# Designing a minibinder for a strand edge and its neighbouring helix

This site on an ACT domain-containing protein from Acidobacteriota posed a mixed chemical problem. A strand edge offered backbone hydrogen bonds, a helix beside it presented nonpolar surface, and charged side chains bordered both. A 63-residue minibinder had to suit all three at once. All structures and binding changes described here came from a computer model evaluating predicted interfaces, and none was measured.

Target sequence: MAVTKQLSIMLENRGGAFALLCSKFAEKAINILGLMVPDQTGVAPVRLVVSSHEAAKKTLDDLNLKFSEEDVLLVQLSDRPGALGKLTRKLADRDIDLKYAYGTILKGAGRATVVLAVSDIEGAEKIAR

Starting binder sequence: DDAIPYENAAAFDEDGNVLPVLEIFFEDDVLYARVRKSPDTIVRVPLDSPHDYGIVGWSFERR

Predicted structure:
């Protein structure tokens, strides 16, 4: 479990703009490790964690896209069911609120990758797997 | 089986389609999403482990 940077990107017209952003990241070999897209277009930013944070920021600047950065937890969970539930319980035991979460499940790798936005990033960082 | 209050929940399949999430809940300390894969098909997918439903990603906000 590690603290990493999340990008929050303001995309006004999500269909075409997001596809363009994804193609630009692919051209620069920037992998998206986690993605959260709200179900309402134009109301909330697209959130993502990428393999090359500084390269992604340069790409966003080149596209003249507005973004912000936040610290989040990037967690690689074991392939056993219940790992996420155990983690959320540990956070709750320390009075750390979960604000939002998003994840991916990779076949073959046997692990889920989860991003957690929490009320106390420093407190959460002390929780060891 | 405790339901989690959530907003803006979504799931994603291998083709990039956004799928509705009907419920997020605990069962035996495992977090699941109840996802509508098609008009006739609802599946329960664990959020932290492999499955064969073709759902590769998920997201939600608490509250």
């Amino acid at each position: 479990m590690a603290v990493t940077k999340q990008l929050s990107i303001m995309l006004e017209n999500r269909g075409g703009a997001f596809a363009l952003l994804c193609s630009k990241f692919a051209e620069k070999a920037i992998n998206i490790l986690g993605l959260m897209v709200p179900d309402q277009t134009g109301v909330a930013p697209v959130r993502l964690v990428v393999s090359s944070h500084e390269a992604a920021k340069k790409t966003l600047d080149d596209l003249n896209l507005k973004f912000s950065e936040e610290d989040v937890l990037l967690v690689q969970l074991s392939d056993r069911p219940g790992a996420l539930g155990k983690l959320t319980r540990k956070l709750a035991d320390r009075d750390i609120d979960l604000k939002y979460a998003y994840g991916t499940i990779l076949k073959g790798a046997g692990r889920a990758t989860v991003v957690l936005a929490v009320s106390d990033i420093e407190g959460a960082e002390k929780i060891a797997r | 089986d405790d339901a989690i209050p959530y907003e803006n929940a979504a799931a994603f399949d291998e083709d990039g389609n956004v799928l509705p999430v009907l419920e997020i809940f605990f069962e035996d300390d495992v977090l699941y999403a109840r996802v509508r894969k098609s008009p006739d098909t609802i599946v329960r997918v664990p959020l932290d482990s492999p499955h064969d439903y073709g759902i590769v990603g998920w997201s939600f906000e608490r509250r």

At the start, binder residues 56 to 62 formed a strand paired with the target's K99 to I105. Binder F26, L31 and D48 lay against the target helix that begins at A83.

## Trial 1: D48L and S59A

Predicted affinity was far lower with D48L and S59A, so the starting design stayed. Binder D48 had hydrogen-bonded to the backbone of target G82, A83 and L84, while binder S59 had touched target M36 and Y102. Aspartate suits the exposed amide groups at the start of a helix, and leucine cannot accept their hydrogen bonds. That was a plausible cause, although the variant could not be placed reliably on the target.

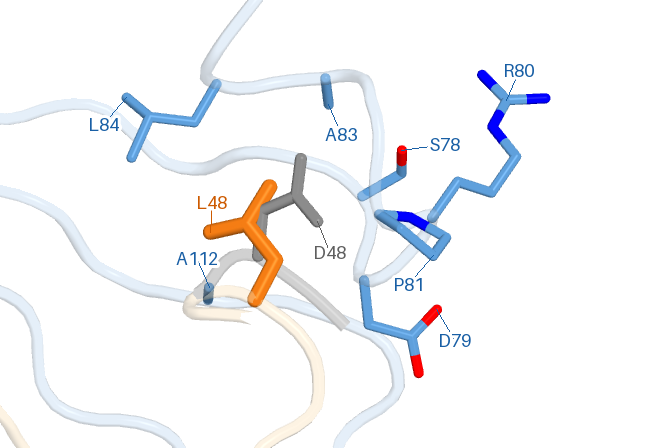
Binder D48L near target P81, A83 and L84, with the old side chain gray, the new one orange and target residues blue. Only one of the repeated predictions is pictured each time, with dashes for its possible hydrogen bonds; some don't hold up in repeat predictions, and the text doesn't count them.

## Trial 2: Y6I and P46A

Together, Y6I and P46A ranked higher and were carried forward. Binder position 6 had no consistent target contact before or after, and position 46 only grazed target I105. Elsewhere, binder L47 gained contact with target L84, and binder W58 with target I105, suggesting an indirect benefit.

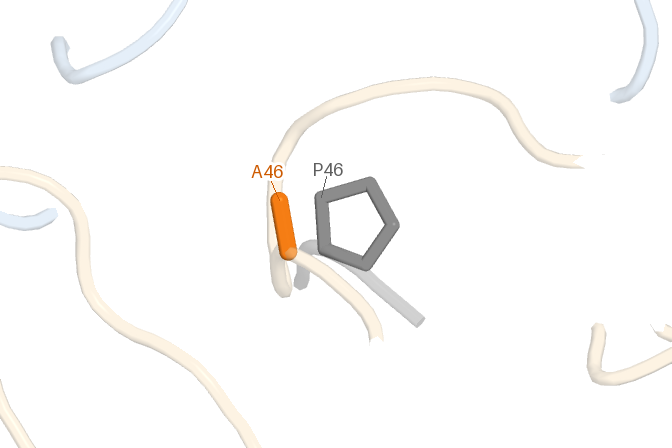
Binder P46A, with no target residue close enough to draw.

## Trial 3: D2E, S49A and V56T

Predicted binding was essentially unchanged by D2E, S49A and V56T, which were not kept. Binder position 2 lost its salt bridge to target R89, while binder A49 settled against target P81, which serine had only brushed. Binder T56 retained the backbone hydrogen bond to target I105. Gains and losses may have cancelled.

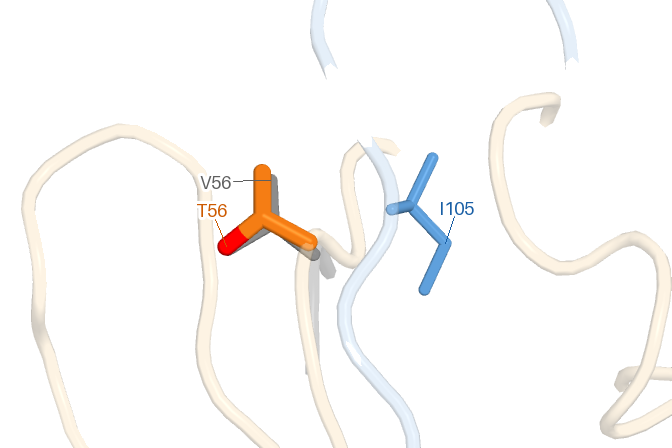
Binder V56T beside target I105.

## Trial 4: F26Y, S49A and V56T

The combination of F26Y, S49A and V56T improved predicted binding and became the best design so far. Binder Y26 kept the ring's contacts with target G85 and R89, and its hydroxyl allowed a new hydrogen bond to target T88. Binder A49 and T56 behaved as in trial 3. That comparison pointed toward tyrosine without isolating it, since the earlier variant also carried D2E.

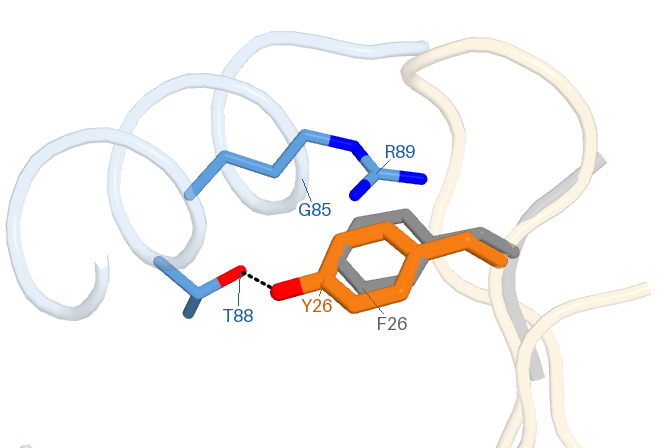
Binder F26Y beside target G85, T88 and R89.

## Trial 5: L31N and S59Y

L31N with S59Y was predicted to destabilize the complex greatly and was dropped. Binder N31 still touched target L84 and added hydrogen bonds to target G85 and T88. Binder Y59 kept serine's partners, but binder D29 lost its salt bridge to target R89. The new hydrogen bonds may not have repaid the cost of stripping water from asparagine, though the bulkier tyrosine could also have contributed.

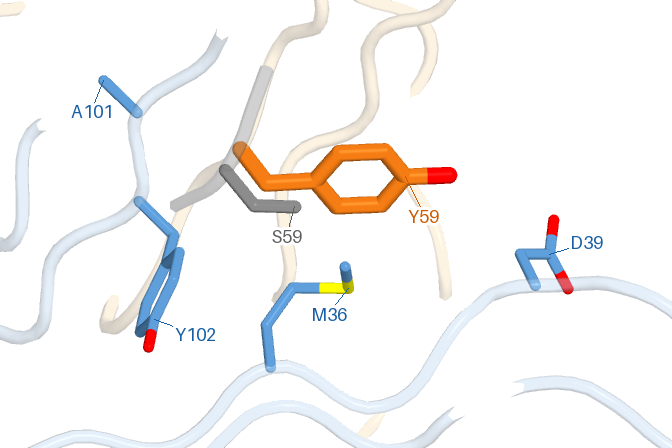
Binder S59Y near target M36 and Y102.

## Trial 6: D1S and H51S

With D1S and H51S, predicted affinity was higher, making this the best design so far. Binder position 1 remained without a lasting target contact. Binder H51 had rested on target I105, whereas serine only skimmed target K107. Binder P50 and T56 gained contacts with target K107 and L106, respectively, so the smaller side chain may have let the loop settle differently.

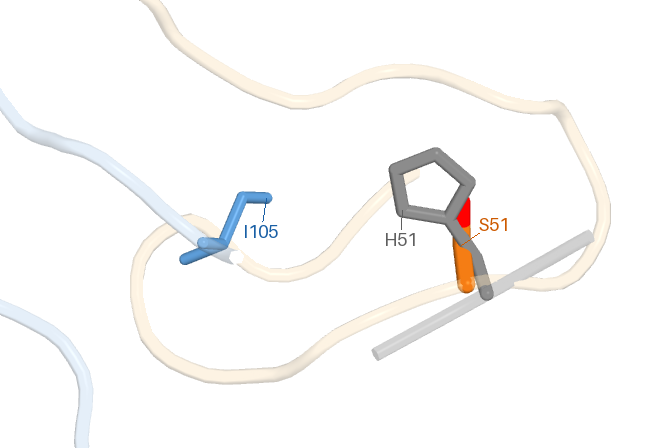
Binder H51S near target I105.

## Trial 7: F12M and V18I

The variant carrying F12M and V18I ranked about level and was set aside. Both new side chains reached target V37 and P38, where the old ones had made little or no contact. However, binder D52 lost its salt bridge to target K107 as binder E14 gained one, and the contacts added in trial 6 disappeared. Touching a new patch brought no net predicted gain.

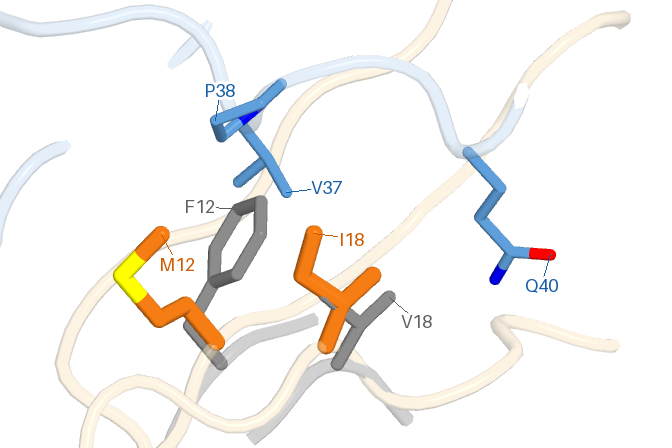
Binder V18I and F12M near target V37, P38 and Q40.

## Trial 8: Y26F and T56Y

Y26F and T56Y reduced predicted binding, and neither was kept. Binder F26 lost the hydrogen bond to target T88 and the contact with target R89. Binder Y56 preserved the backbone pairing but no longer touched target L106. This fitted a useful role for the hydroxyl at binder position 26, although either change could have been responsible.

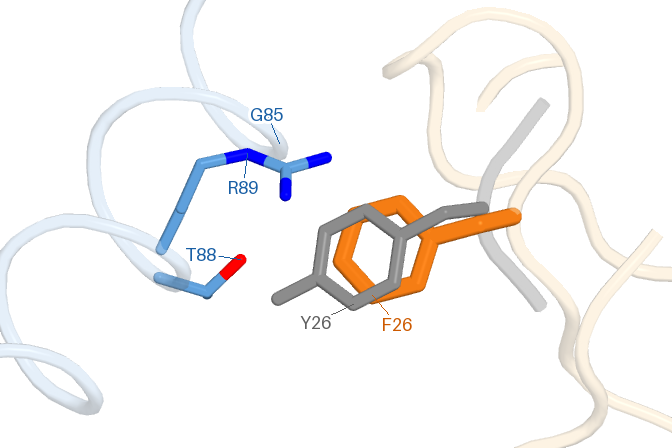
Binder Y26F alongside target G85, T88 and R89.

## Trial 9: V18I, Y26F and L31P

A design with V18I, Y26F and L31P was far inferior by the score and was discarded. No dependable arrangement of the complex emerged. Binder L31 had sat in a strand, touching target L84. Proline lacks a backbone amide hydrogen and often disrupts strands, making it a likely contributor alongside the lost tyrosine hydroxyl.

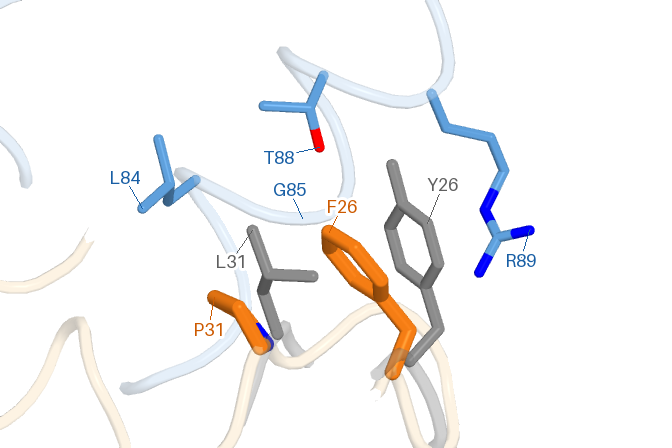
Binder Y26F and L31P, overlaid on the earlier design's pose, near target L84, G85, T88 and R89.

## Trial 10: A49I and F60W

Enlarging two side chains through A49I and F60W lowered predicted affinity, so both were dropped. Binder I49 touched target D79 as well as P81. Binder W60 kept phenylalanine's contacts with target L98 and A101, including the backbone hydrogen bond. Contacts also grew elsewhere, leaving the decline unexplained.

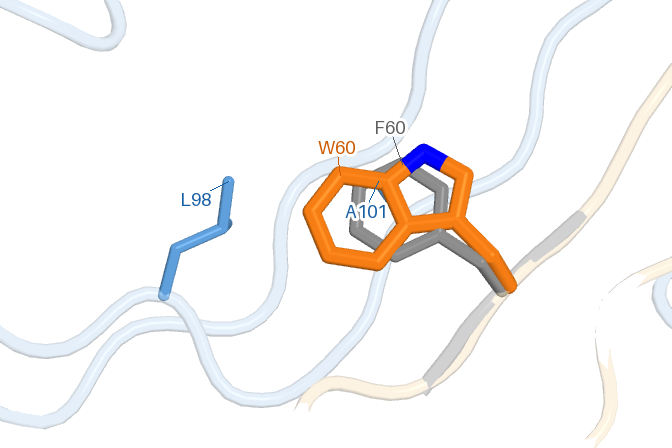
Binder F60W beside target L98 and A101.

## Trial 11: W58F and E61R

The pair W58F and E61R ranked lower and was not retained. The smaller ring at binder position 58 touched target I105 but no longer reached target L84 or A101. Binder E61 had formed a salt bridge with target R47, and arginine instead put two positive charges close together. Both looser packing and repulsion probably mattered.

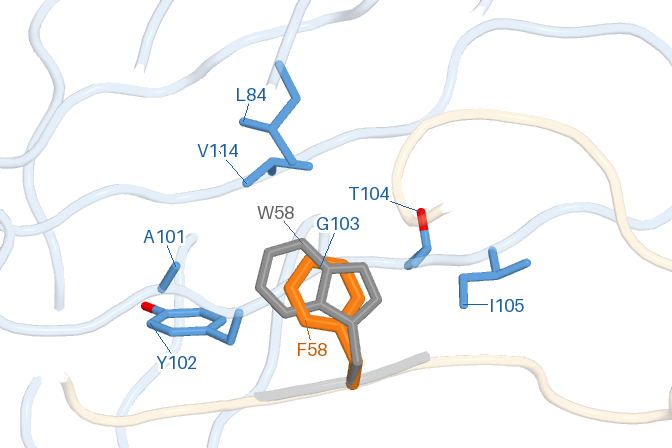
Binder W58F among target L84, A101, Y102, G103, I105 and V114.

## Trial 12: D29V and P50E

D29V and P50E left predicted binding about the same and were not adopted. Binder V29 traded the salt bridge with target R89 for contact with target K86. Binder E50 added a hydrogen bond to the backbone of target G108, while binder D52 lost its salt bridge. These loop interactions appeared exchangeable.

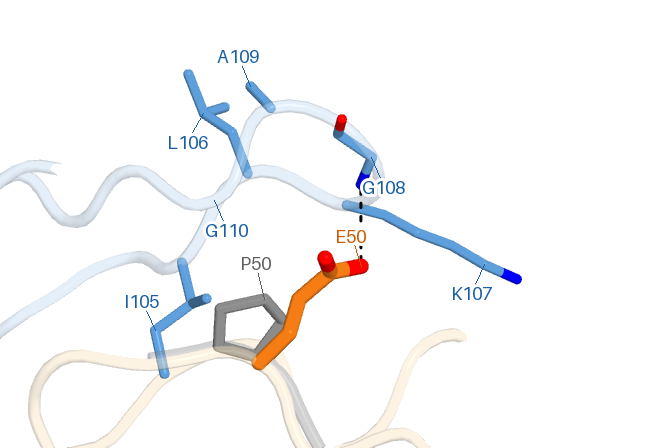
Binder P50E near target residues I105 to G110.

## Trial 13: T56I and W58L

Predicted binding fell sharply with T56I and W58L, and the variant was discarded. Both positions kept their backbone hydrogen bonds, but binder I56 lost contact with target L106. Binder L58 lost all of tryptophan's packing against target L84, A101, Y102, G103 and V114. Together with trial 11, this suggested that the space between strand and helix called for a large ring.

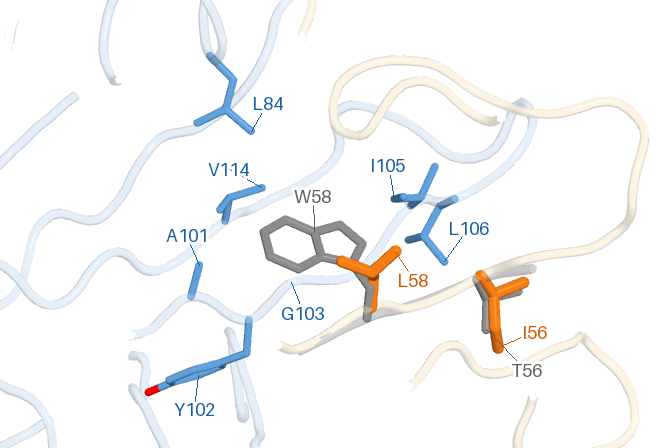
Binder W58L and T56I near target L84, A101, G103, I105, L106 and V114.

## Trial 14: D48W and A49M

Introducing D48W and A49M gave a design that ranked far lower and was dropped. Its position on the target was too uncertain for contacts to be read. As in trial 1, the carboxylate facing the start of the target helix was gone, and the added bulk may also have crowded target P81.

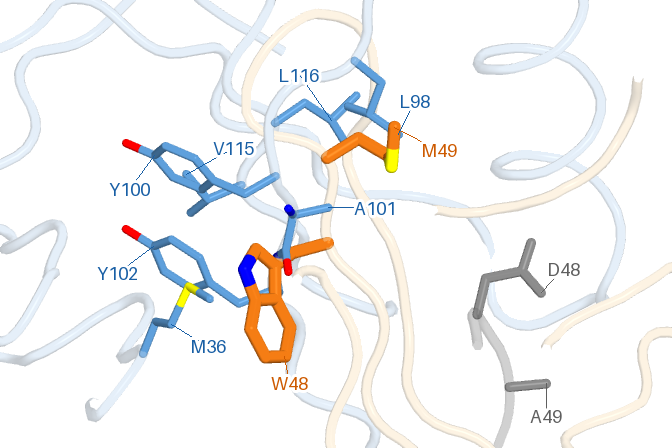
Binder D48W and A49M, overlaid on the earlier design's pose, with target M36, L98, Y100 and Y102.

## Trial 15: L31E and F60K

L31E and F60K made predicted affinity much lower and were rejected. Binder E31 scarcely reached target L84, and binder K60 lost target L98 while keeping its backbone hydrogen bond. Binder Y26 also lost its bond to target T88. Both changes put charges beside nonpolar surface, which probably offered little in return for displaced water.

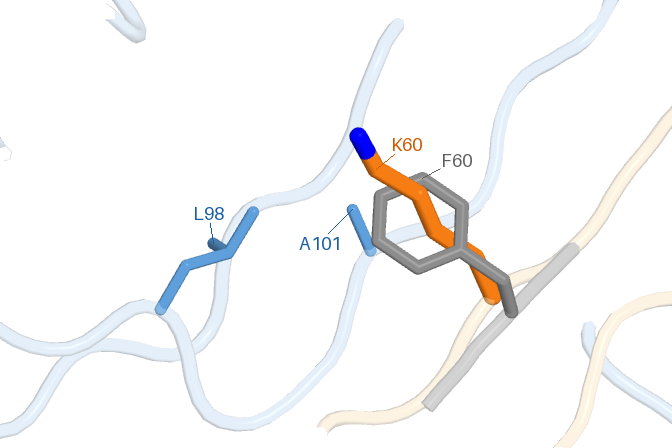
Binder F60K near target L98 and A101.

## Trial 16: Y26E, D48L and S51Q

Y26E, D48L and S51Q were predicted to destabilize the complex severely, and none was kept. Binder E26 formed a salt bridge with target R89 but gave up tyrosine's packing and hydrogen bond, and binder Q51 found no regular partner. Binder L48 touched target L77, A83 and L84 without making aspartate's hydrogen bonds. Nonpolar contact seemed a poor substitute there, although the change was not tested alone.

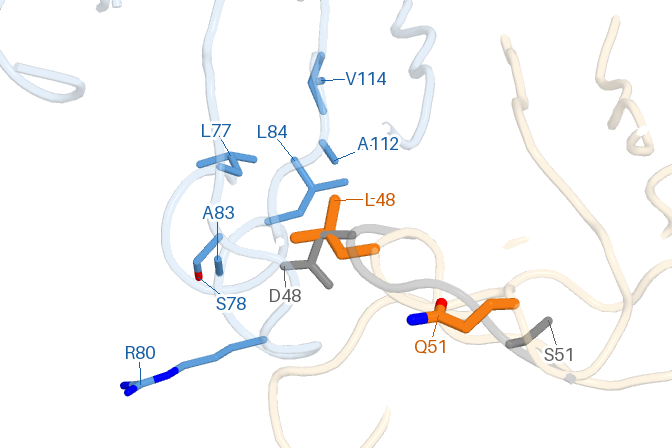
Binder D48L and S51Q with target L77, A83 and L84.

## Trial 17: Y26R, L47N and I55V

By the score, the variant with Y26R, L47N and I55V was far inferior, and it was discarded. It yielded no trustworthy bound structure. Arginine may have been repelled by target R89, while asparagine replaced a nonpolar partner of target L84. Binder I55 had only brushed target I105, so its role was unclear.

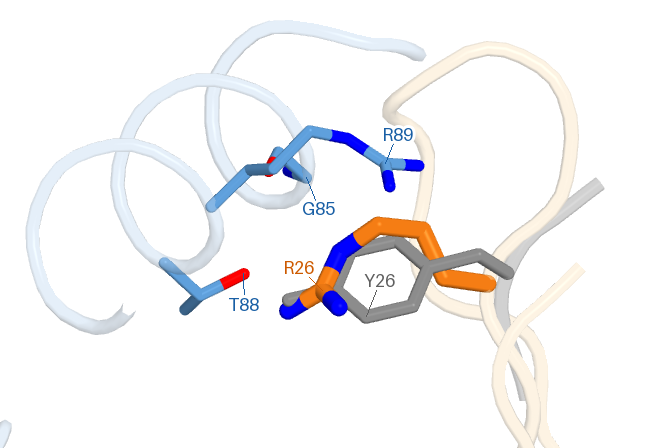
Binder Y26R, overlaid on the earlier design's pose, near target G85, T88 and R89.

## What the predictions favored

The best design overall came from trial 6 and carried D1S, Y6I, F26Y, P46A, S49A, H51S and V56T. It ranked far higher than the start, and its interface was predicted with confidence.

Final binder sequence: SDAIPIENAAAFDEDGNVLPVLEIFYEDDVLYARVRKSPDTIVRVALDAPSDYGITGWSFERR

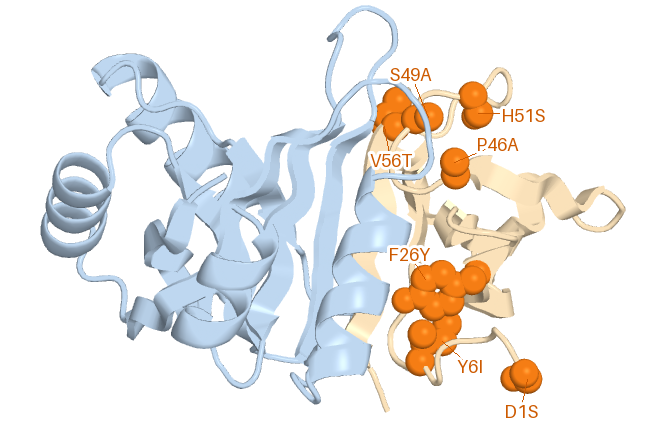
The final complex, with the target pale blue, the binder pale orange and side chains that differ from the start as orange spheres.

Because changes always came in groups, preferences at single positions remained inferences. Along the target's strand edge, the predictions favored backbone pairing supported by fitting side chains: tryptophan at binder position 58 reaching target L84 and V114, phenylalanine at 60 against target L98, and glutamate at 61 facing target R47.

At the helix, they favored aspartate at binder position 48 to accept hydrogen bonds from the backbone, leucines at 31 and 47 against target L84, a small alanine at 49 beside target P81, and tyrosine at 26 bonding to target T88. Binder positions 12, 18, 29 and 50 appeared more tolerant.

The predictions argued against replacing binder D48, shrinking binder W58, putting polar residues or proline at the nonpolar contacts, and placing positive charge near target R47 or R89. Extra contacts elsewhere did not make up for disturbing these central positions.